# Walking through a minibinder interface on a sugar N-acetyltransferase

The starting design is a 73-residue minibinder that rests two helices and a tail loop against its target, UDP-4-amino-4,6-dideoxy-N-acetyl-beta-L-altrosamine N-acetyltransferase from Bacillales. Every structure and binding effect described here comes from computation, not experiment.

Target sequence: MLEFNSYLRSVTEEDLQLIYTWRNSPEIRQLMFNNEEIEWNSHIKWFDYLDSDENSEIKIFIEDKKPRGIVQINKINTYHQTAEWGFYIGDRYKKGLGSLLAYHALNYIFDELNIRKLSAQVLSINDISLKYHNKIGFKQEGLLFQHILREDKLIDVYLFAQFKKNWKYNKQVLLEAFTNG

Starting binder sequence: SEEEEVRAAAAAVLAYAEREGMRAHDALEELFDEIKAAYPGIDFFQPLVYEVERRIRRNPSLHHLMGRMPKRR

Predicted structure:
Amino acid sequence: MLEFNSYLRSVTEEDLQLIYTWRNSPEIRQLMFNNEEIEWNSHIKWFDYLDSDENSEIKIFIEDKKPRGIVQINKINTYHQTAEWGFYIGDRYKKGLGSLLAYHALNYIFDELNIRKLSAQVLSINDISLKYHNKIGFKQEGLLFQHILREDKLIDVYLFAQFKKNWKYNKQVLLEAFTNG
Amino acid sequence: SEEEEVRAAAAAVLAYAEREGMRAHDALEELFDEIKAAYPGIDFFQPLVYEVERRIRRNPSLHHLMGRMPKRR
């Protein structure tokens, strides 16, 4: 079933080539805050930094025995019980992978990490992510006007949040969509 | 109980990974269907993944089964 056929696992150095390939693909790169191609050296330094950073975690989303995406959890503050997340699907071979990723990631964040408030920042040009965050129960709490300069254009950034207390309800709604859909 | 089956399955995965000389996550994926059949009380694969990773982190002799996986969780 959905719960058994998909899961999150810790990233290891053996995943670095796959993540690099995904991150530099045009369709993923264009939706990142930094849309420039990443050099391999920079990618390794990023992994080494996360390896030492107690306030960040990276998980690989596995579905049907294959890596399908990545979840990055940043700015973990255990005193305030806050964090920020980002994610992408690297292998979009079928519909619904984003919802499966959200199910597993938000369970981990809210239940295992015991986060109270999870934040996300989404570029205004990323319509798919904007709709996705609303679908999985995030609410807009801010808008950063003209925050990103890209190719002589100014891009707004949406600020979203979801609370652990709301994830109980939103999780059930999401699970029922899988069963009925 | 599901918790008992998760612990038993984790031990089996780690033993298999050591015997076959493979990473733990490769063993999890290779044994996926066998685990489902052998441990019918496990409804969610995720707790098994957590338990395998936890055992590796706590036992330095097993660190080679995950490669570099540095976080203390």

The binder's third helix lies along the target strand running from S6 to S10. Binder F45, Q46 and V49 cover target Y7, while binder Q46 and E53 hydrogen-bond to the strand's backbone. The second helix meets target F4, R9 and K65, and R68 in the binder's tail forms salt bridges with target D48 and D51.

Each mutant is built on, and compared with, the best design so far, called the template. Mutations always refer to the binder.

## Y50D and K71M

Predicted binding is essentially unchanged, and the starting design remains the template. Binder Y50, on the third helix, leans against target Y108 and E112, whereas the short aspartate finds no lasting partner. In the tail, K71 only grazes target L50, D51 and S56, and methionine grazes just D51. The loss of the ring has no evident cost here, though the accompanying mutation could mask one.

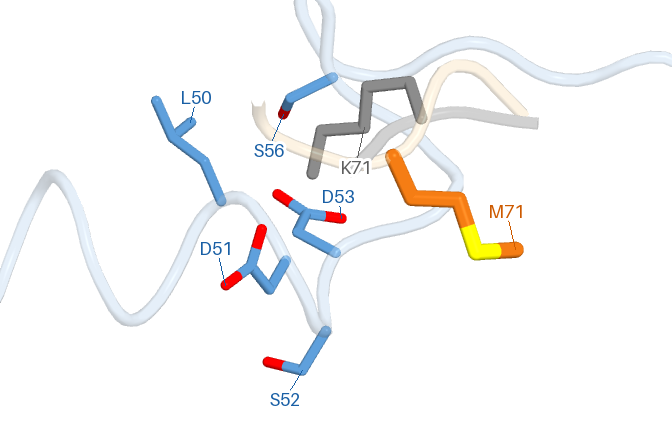
K71M beside target L50, D51 and S56, with the old side chain gray, the new one orange and target residues blue. In every panel, a dashed line is a polar contact in that particular model; a bond that most other predictions lack is treated as absent in the text.

## F44L, E53S and K71R

Computed binding goes down sharply, and the mutant is dropped. In the template, binder F44 rests against target E3, binder E53 hydrogen-bonds to both the backbone and side chain of target S10, and binder K71 sits at the fringe. The mutant has no reliable bound structure, so its contacts cannot be read. Shortening E53 is a plausible cause, but this combination cannot single it out.

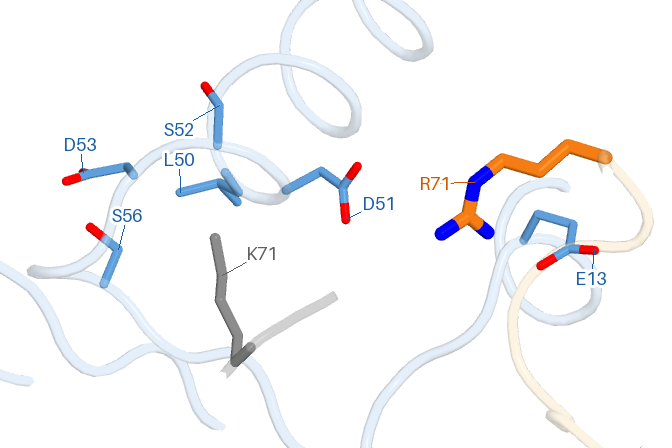
K71R overlaid on the template's pose, near target L50, D51 and S56.

## Q46Y and G67A

This pair is predicted to impair binding and is not kept. Binder Q46 uses its amide to hydrogen-bond with the backbone of target L8. Tyrosine keeps touching target Y7 but turns to H104 and Y103, hydrogen-bonding to the latter. In the tail, alanine loses the faint contact that G67 makes with target E13.

The whole binder shifts, gaining some contacts while binder E53 and R57 give up interactions with target S10. The bulky ring may be pushing the helix out of register with the strand, although G67A could contribute.

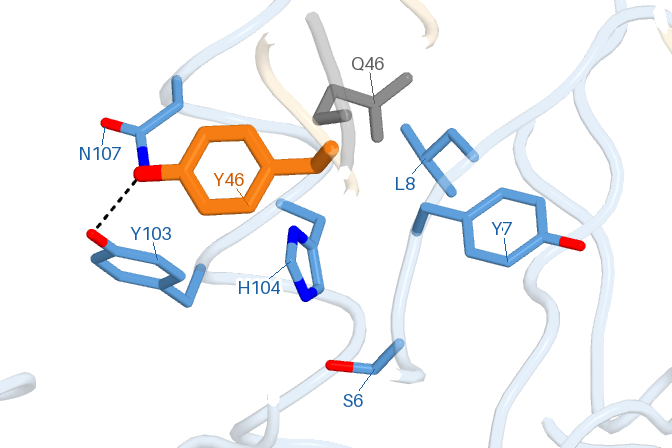
Q46Y among target Y7, L8, Y103 and H104.

## E53S

On its own, this mutation greatly reduces predicted binding, so the template stands. No dependable pose emerges. Glutamate reaches from the third helix to target S10, where its carboxylate can accept hydrogen bonds, and serine is probably too short to span that gap. This mutation would be enough to account for the earlier result with F44L and K71R.

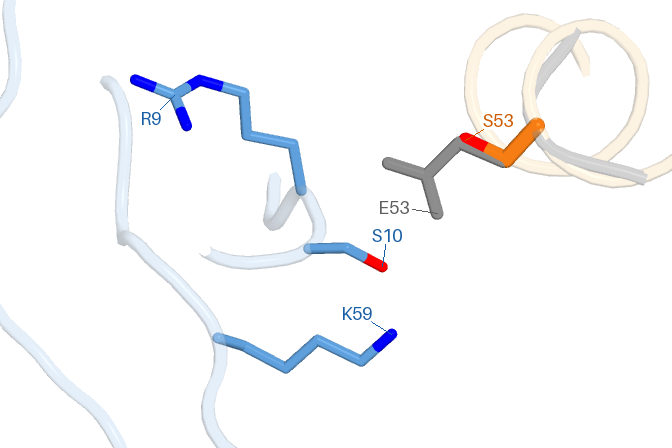
E53S overlaid on the template's pose, with target R9, S10 and K59.

## R23K, H25Y and L48V

Predicted affinity increases, and this mutant becomes the template. Binder H25, on the second helix, lies against target R9. Tyrosine keeps that contact, extends to target T12 and hydrogen-bonds to the backbone of target S10. Meanwhile, the loop residue R23 gives up salt bridges with target E13 and E14, as lysine only brushes E14. Neither residue at binder position 48 holds a steady contact.

Binder E29 also loses its hydrogen bond to target Y7, and binder E53 fits less snugly against target S10. Tyrosine's longer reach is the likeliest source of the gain, though it is not tested alone.

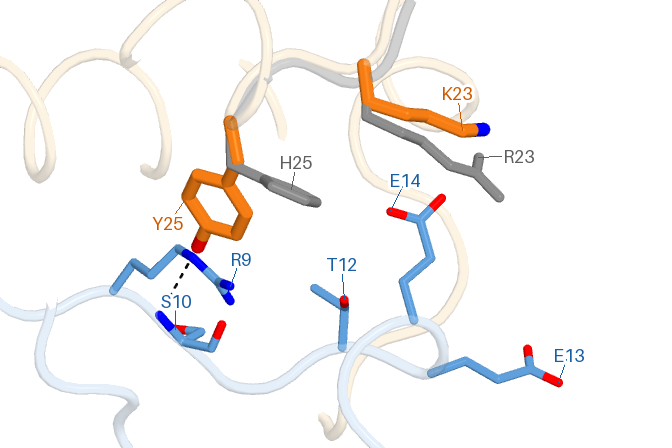
H25Y and R23K beside target R9, S10, T12, E13 and E14.

## E53A

Predicted affinity decreases steeply, and the mutation is discarded. In the new template, binder E53 still hydrogen-bonds to the backbone of target S10. Alanine's methyl group cannot do this, and the complex has no trustworthy pose. Even with binder Y25 bonding to the same target residue, the glutamate appears to be needed.

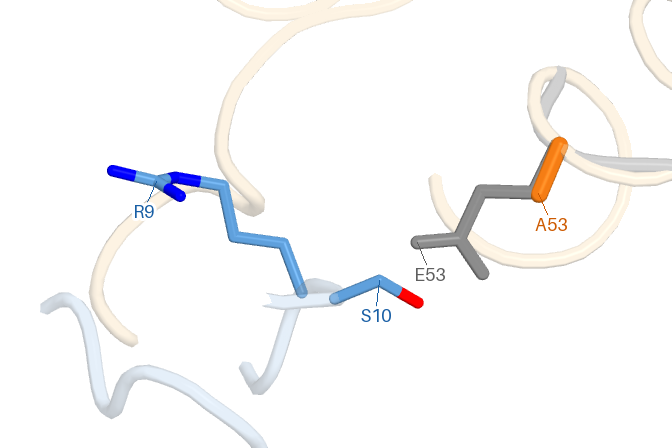
E53A overlaid on the template's pose, next to target R9 and S10.

## F32G, I42M and D43P

Computed binding holds about level, and the template stays. Binder F32, on the second helix, contacts target F4, N5 and K65, while glycine hardly reaches F4. Methionine takes over the packing of loop residue I42 against target F4, and position 43 stays marginal as proline. Binder E29 regains its hydrogen bond to target Y7. Either the F32 ring contributes less than its contacts suggest, or the other changes compensate.

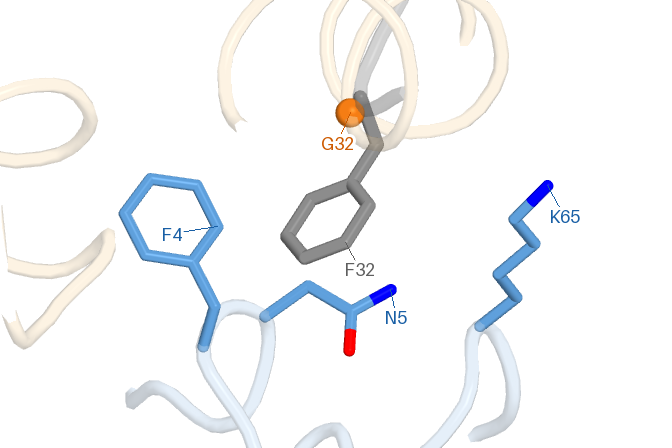
F32G facing target F4, N5 and K65.

## Y25R and F44T

Predicted binding is strongly reduced, and neither mutation is carried forward. The template sets binder Y25 against target R9, S10 and T12, and binder F44 against target Y103. Both rings disappear, and no convincing pose remains. Arginine would put a positive charge beside target R9, while threonine offers little surface for packing and is a poor helix former. Either could be responsible.

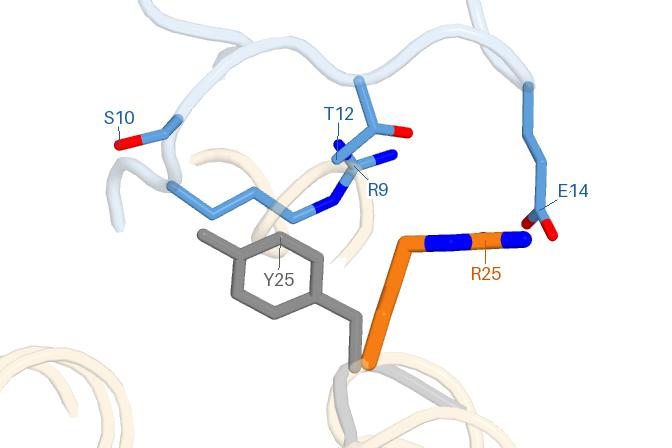
Y25R overlaid on the template's pose, by target R9, S10, T12 and E14.

## I42V, Y50W and P70R

These mutations leave predicted affinity much as it was and are not adopted. Tryptophan preserves the contacts of binder Y50 with target Y108 and E112, while valine at 42 mostly withdraws from target F4. In the tail, P70 nestles against target V11, F47 and L50, but arginine lies against target D51 instead. Binder R68 also loses a backbone hydrogen bond to target E13, and binder M69 leaves target T12. The tail seems able to rearrange at little net cost.

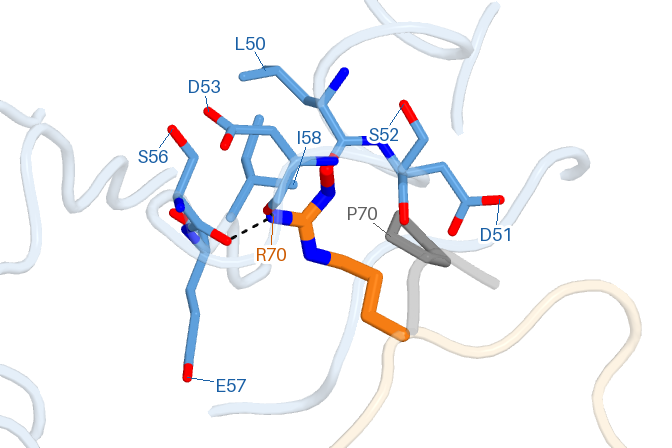
P70R near target L50, D51, S56 and E57.

## Y25W, F45H and M66L

Computed binding goes down, so the template is retained. Tryptophan at 25 still touches target R9 but lacks tyrosine's hydroxyl, and the contacts with target S10 and T12 vanish. Binder F45 packs against target F4 and Y7, whereas the smaller, more polar histidine only skims them. Position 66 in the tail stays in faint contact with target T12.

Elsewhere, binder E53 gains a salt bridge to target K59, binder K71 bonds to target D51, and binder D33 loses its bridge to target K65. Either ring replacement could explain the decline.

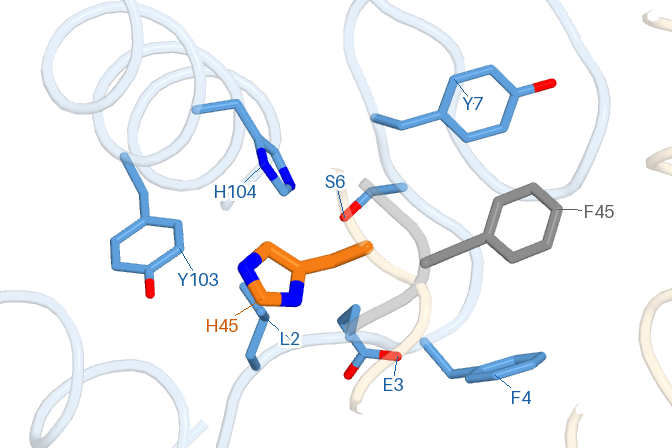
F45H with target E3, F4 and Y7.

## R54E

This single mutation is predicted to impair binding severely and is rejected. Binder R54, on the third helix, has no steady target contact, and the mutant yields no reliable pose, so contacts do not explain the result. Target E112 is nearby, however, and reversing the charge may introduce repulsion. It might also disturb the binder's own helix.

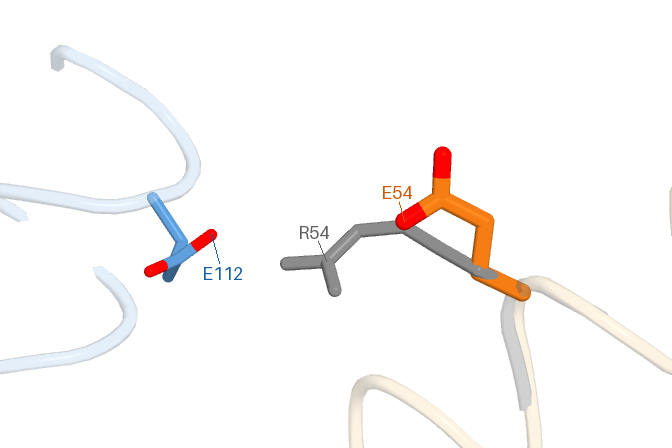
R54E overlaid on the template's pose, near target E112.

## Y50Q

Predicted binding is reduced, and tyrosine stays in the template. Glutamine makes only glancing contact with target Y108 and E112, and new tail contacts with target T12 and E13 do not make up the difference. Together with the tolerated tryptophan, this suggests that a broad ring suits the site. The preference is tentative, since aspartate showed no cost alongside K71M in the starting design.

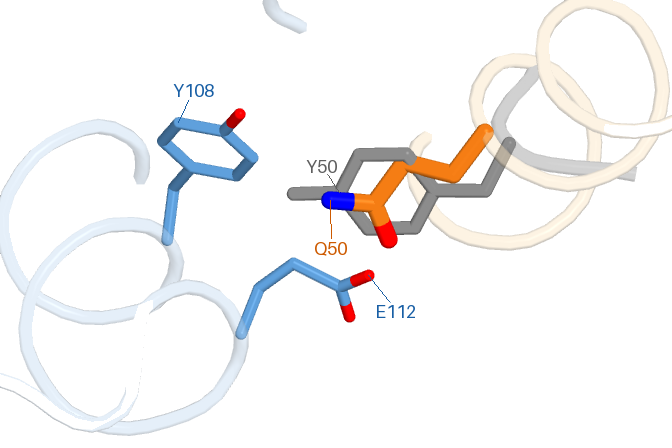
Y50Q opposite target Y108 and E112.

## E29I

Computed binding goes up, making this mutant the template. Binder E29, on the second helix, scarcely touches target K65, whereas isoleucine packs against it. Lysine has a long hydrocarbon stem beneath its charged tip, and a nonpolar neighbor may use that surface better than a loosely placed carboxylate. Binder R68 also gains a salt bridge to target E13.

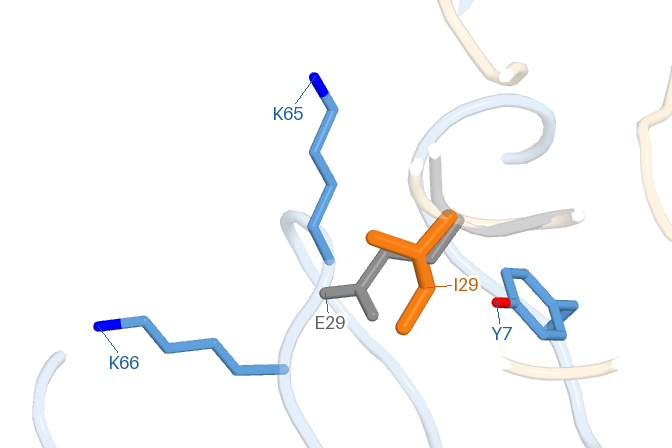
E29I beside target Y7, K65 and K66.

## P47F and R55Q

Predicted binding is improved, and both mutations enter the template. Both sit on the third helix, where neither original residue has a steady target contact. The new phenylalanine just brushes target E112, and the glutamine has no lasting partner.

The larger changes are indirect. Binder F32 moves from target F4 to Y7, binder I42 meets target L2, and binder D43 hydrogen-bonds to target Y103, while binder K36 and F44 release target F4 and E3. Removing proline may let the helix settle differently, but the two mutations are not separated.

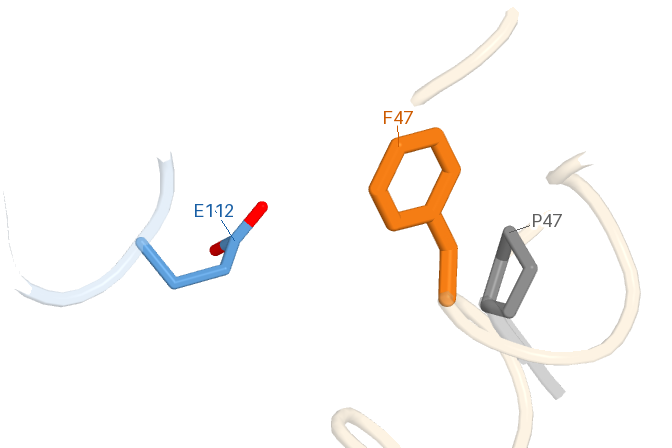
P47F near target E112.

## D33A

Predicted affinity barely moves, and the template keeps its aspartate. Alanine removes the salt bridge from binder D33, on the second helix, to target K65, while binder R72 picks up a hydrogen bond to target S10. Salt bridges at a surface compete with water, which may be why this one seems dispensable.

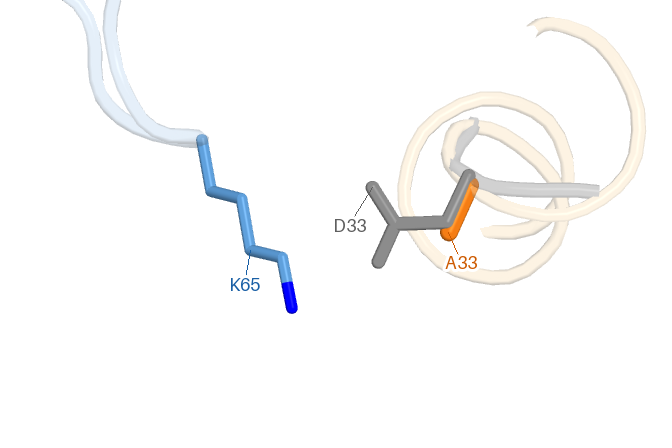
D33A facing target K65.

## F45M

Computed binding goes down, and the mutation is not kept. Binder F45 rests against target Y7, and methionine touches both Y7 and F4. However, binder I42, D43 and K71 lose their contacts with target L2, Y103 and D51, and binder D26 approaches the like-charged target E14. A rigid, nonpolar ring may seat the helix better than a flexible chain, which also fits the histidine result.

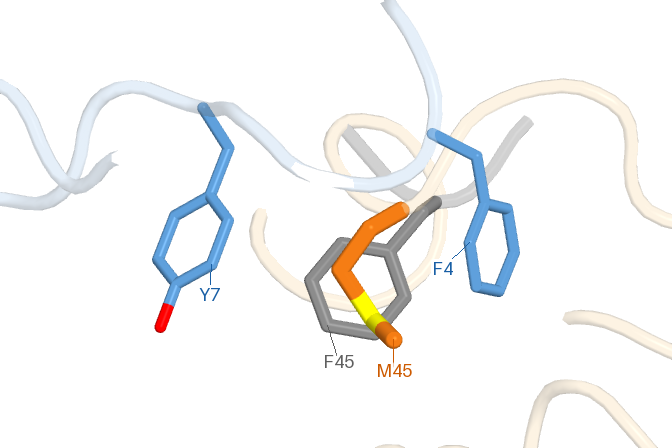
F45M against target F4 and Y7.

## The resulting design

The best design overall carries R23K, H25Y, E29I, P47F, L48V and R55Q. Its predicted binding is greatly improved over the start, and its interface is modelled with confidence.

Final binder sequence: SEEEEVRAAAAAVLAYAEREGMKAYDALIELFDEIKAAYPGIDFFQFVVYEVERQIRRNPSLHHLMGRMPKRR

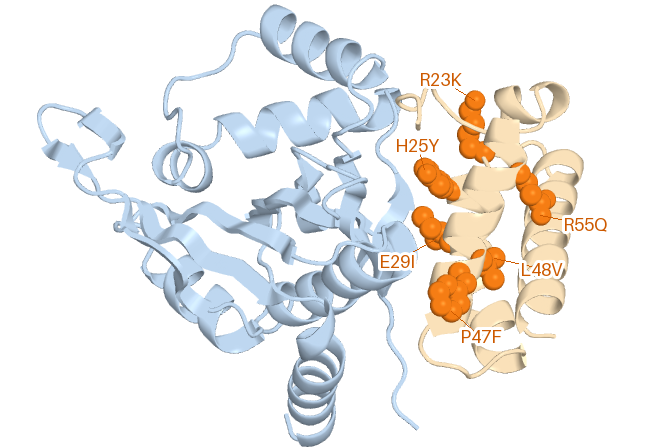
The whole final complex, with the target pale blue, the binder pale orange and side chains that differ from the start as orange spheres.

## What this target wants from a binder

The predictions favor a binder anchored along the target strand from Y7 to S10. The clearest need is glutamate at binder position 53, long enough to hydrogen-bond with target S10. Phenylalanine at 45 suits target Y7. With less certainty, glutamine at 46 suits the backbone of target L8, and tyrosine at 25 combines packing on target R9 with a hydrogen bond to S10.

Around this core, the predictions favor isoleucine at binder position 29 against target K65, an aromatic ring at 50 against target Y108 and E112, and F47 together with Q55. The salt bridge from binder D33 and the tail contacts of P70 appear more negotiable.

They argue against short side chains at binder position 53, glutamate at 54, methionine at 45 and glutamine at 50. Tyrosine at 46, histidine at 45, arginine or tryptophan at 25, and threonine at 44 are also suspect, though each appears only in combination with other mutations.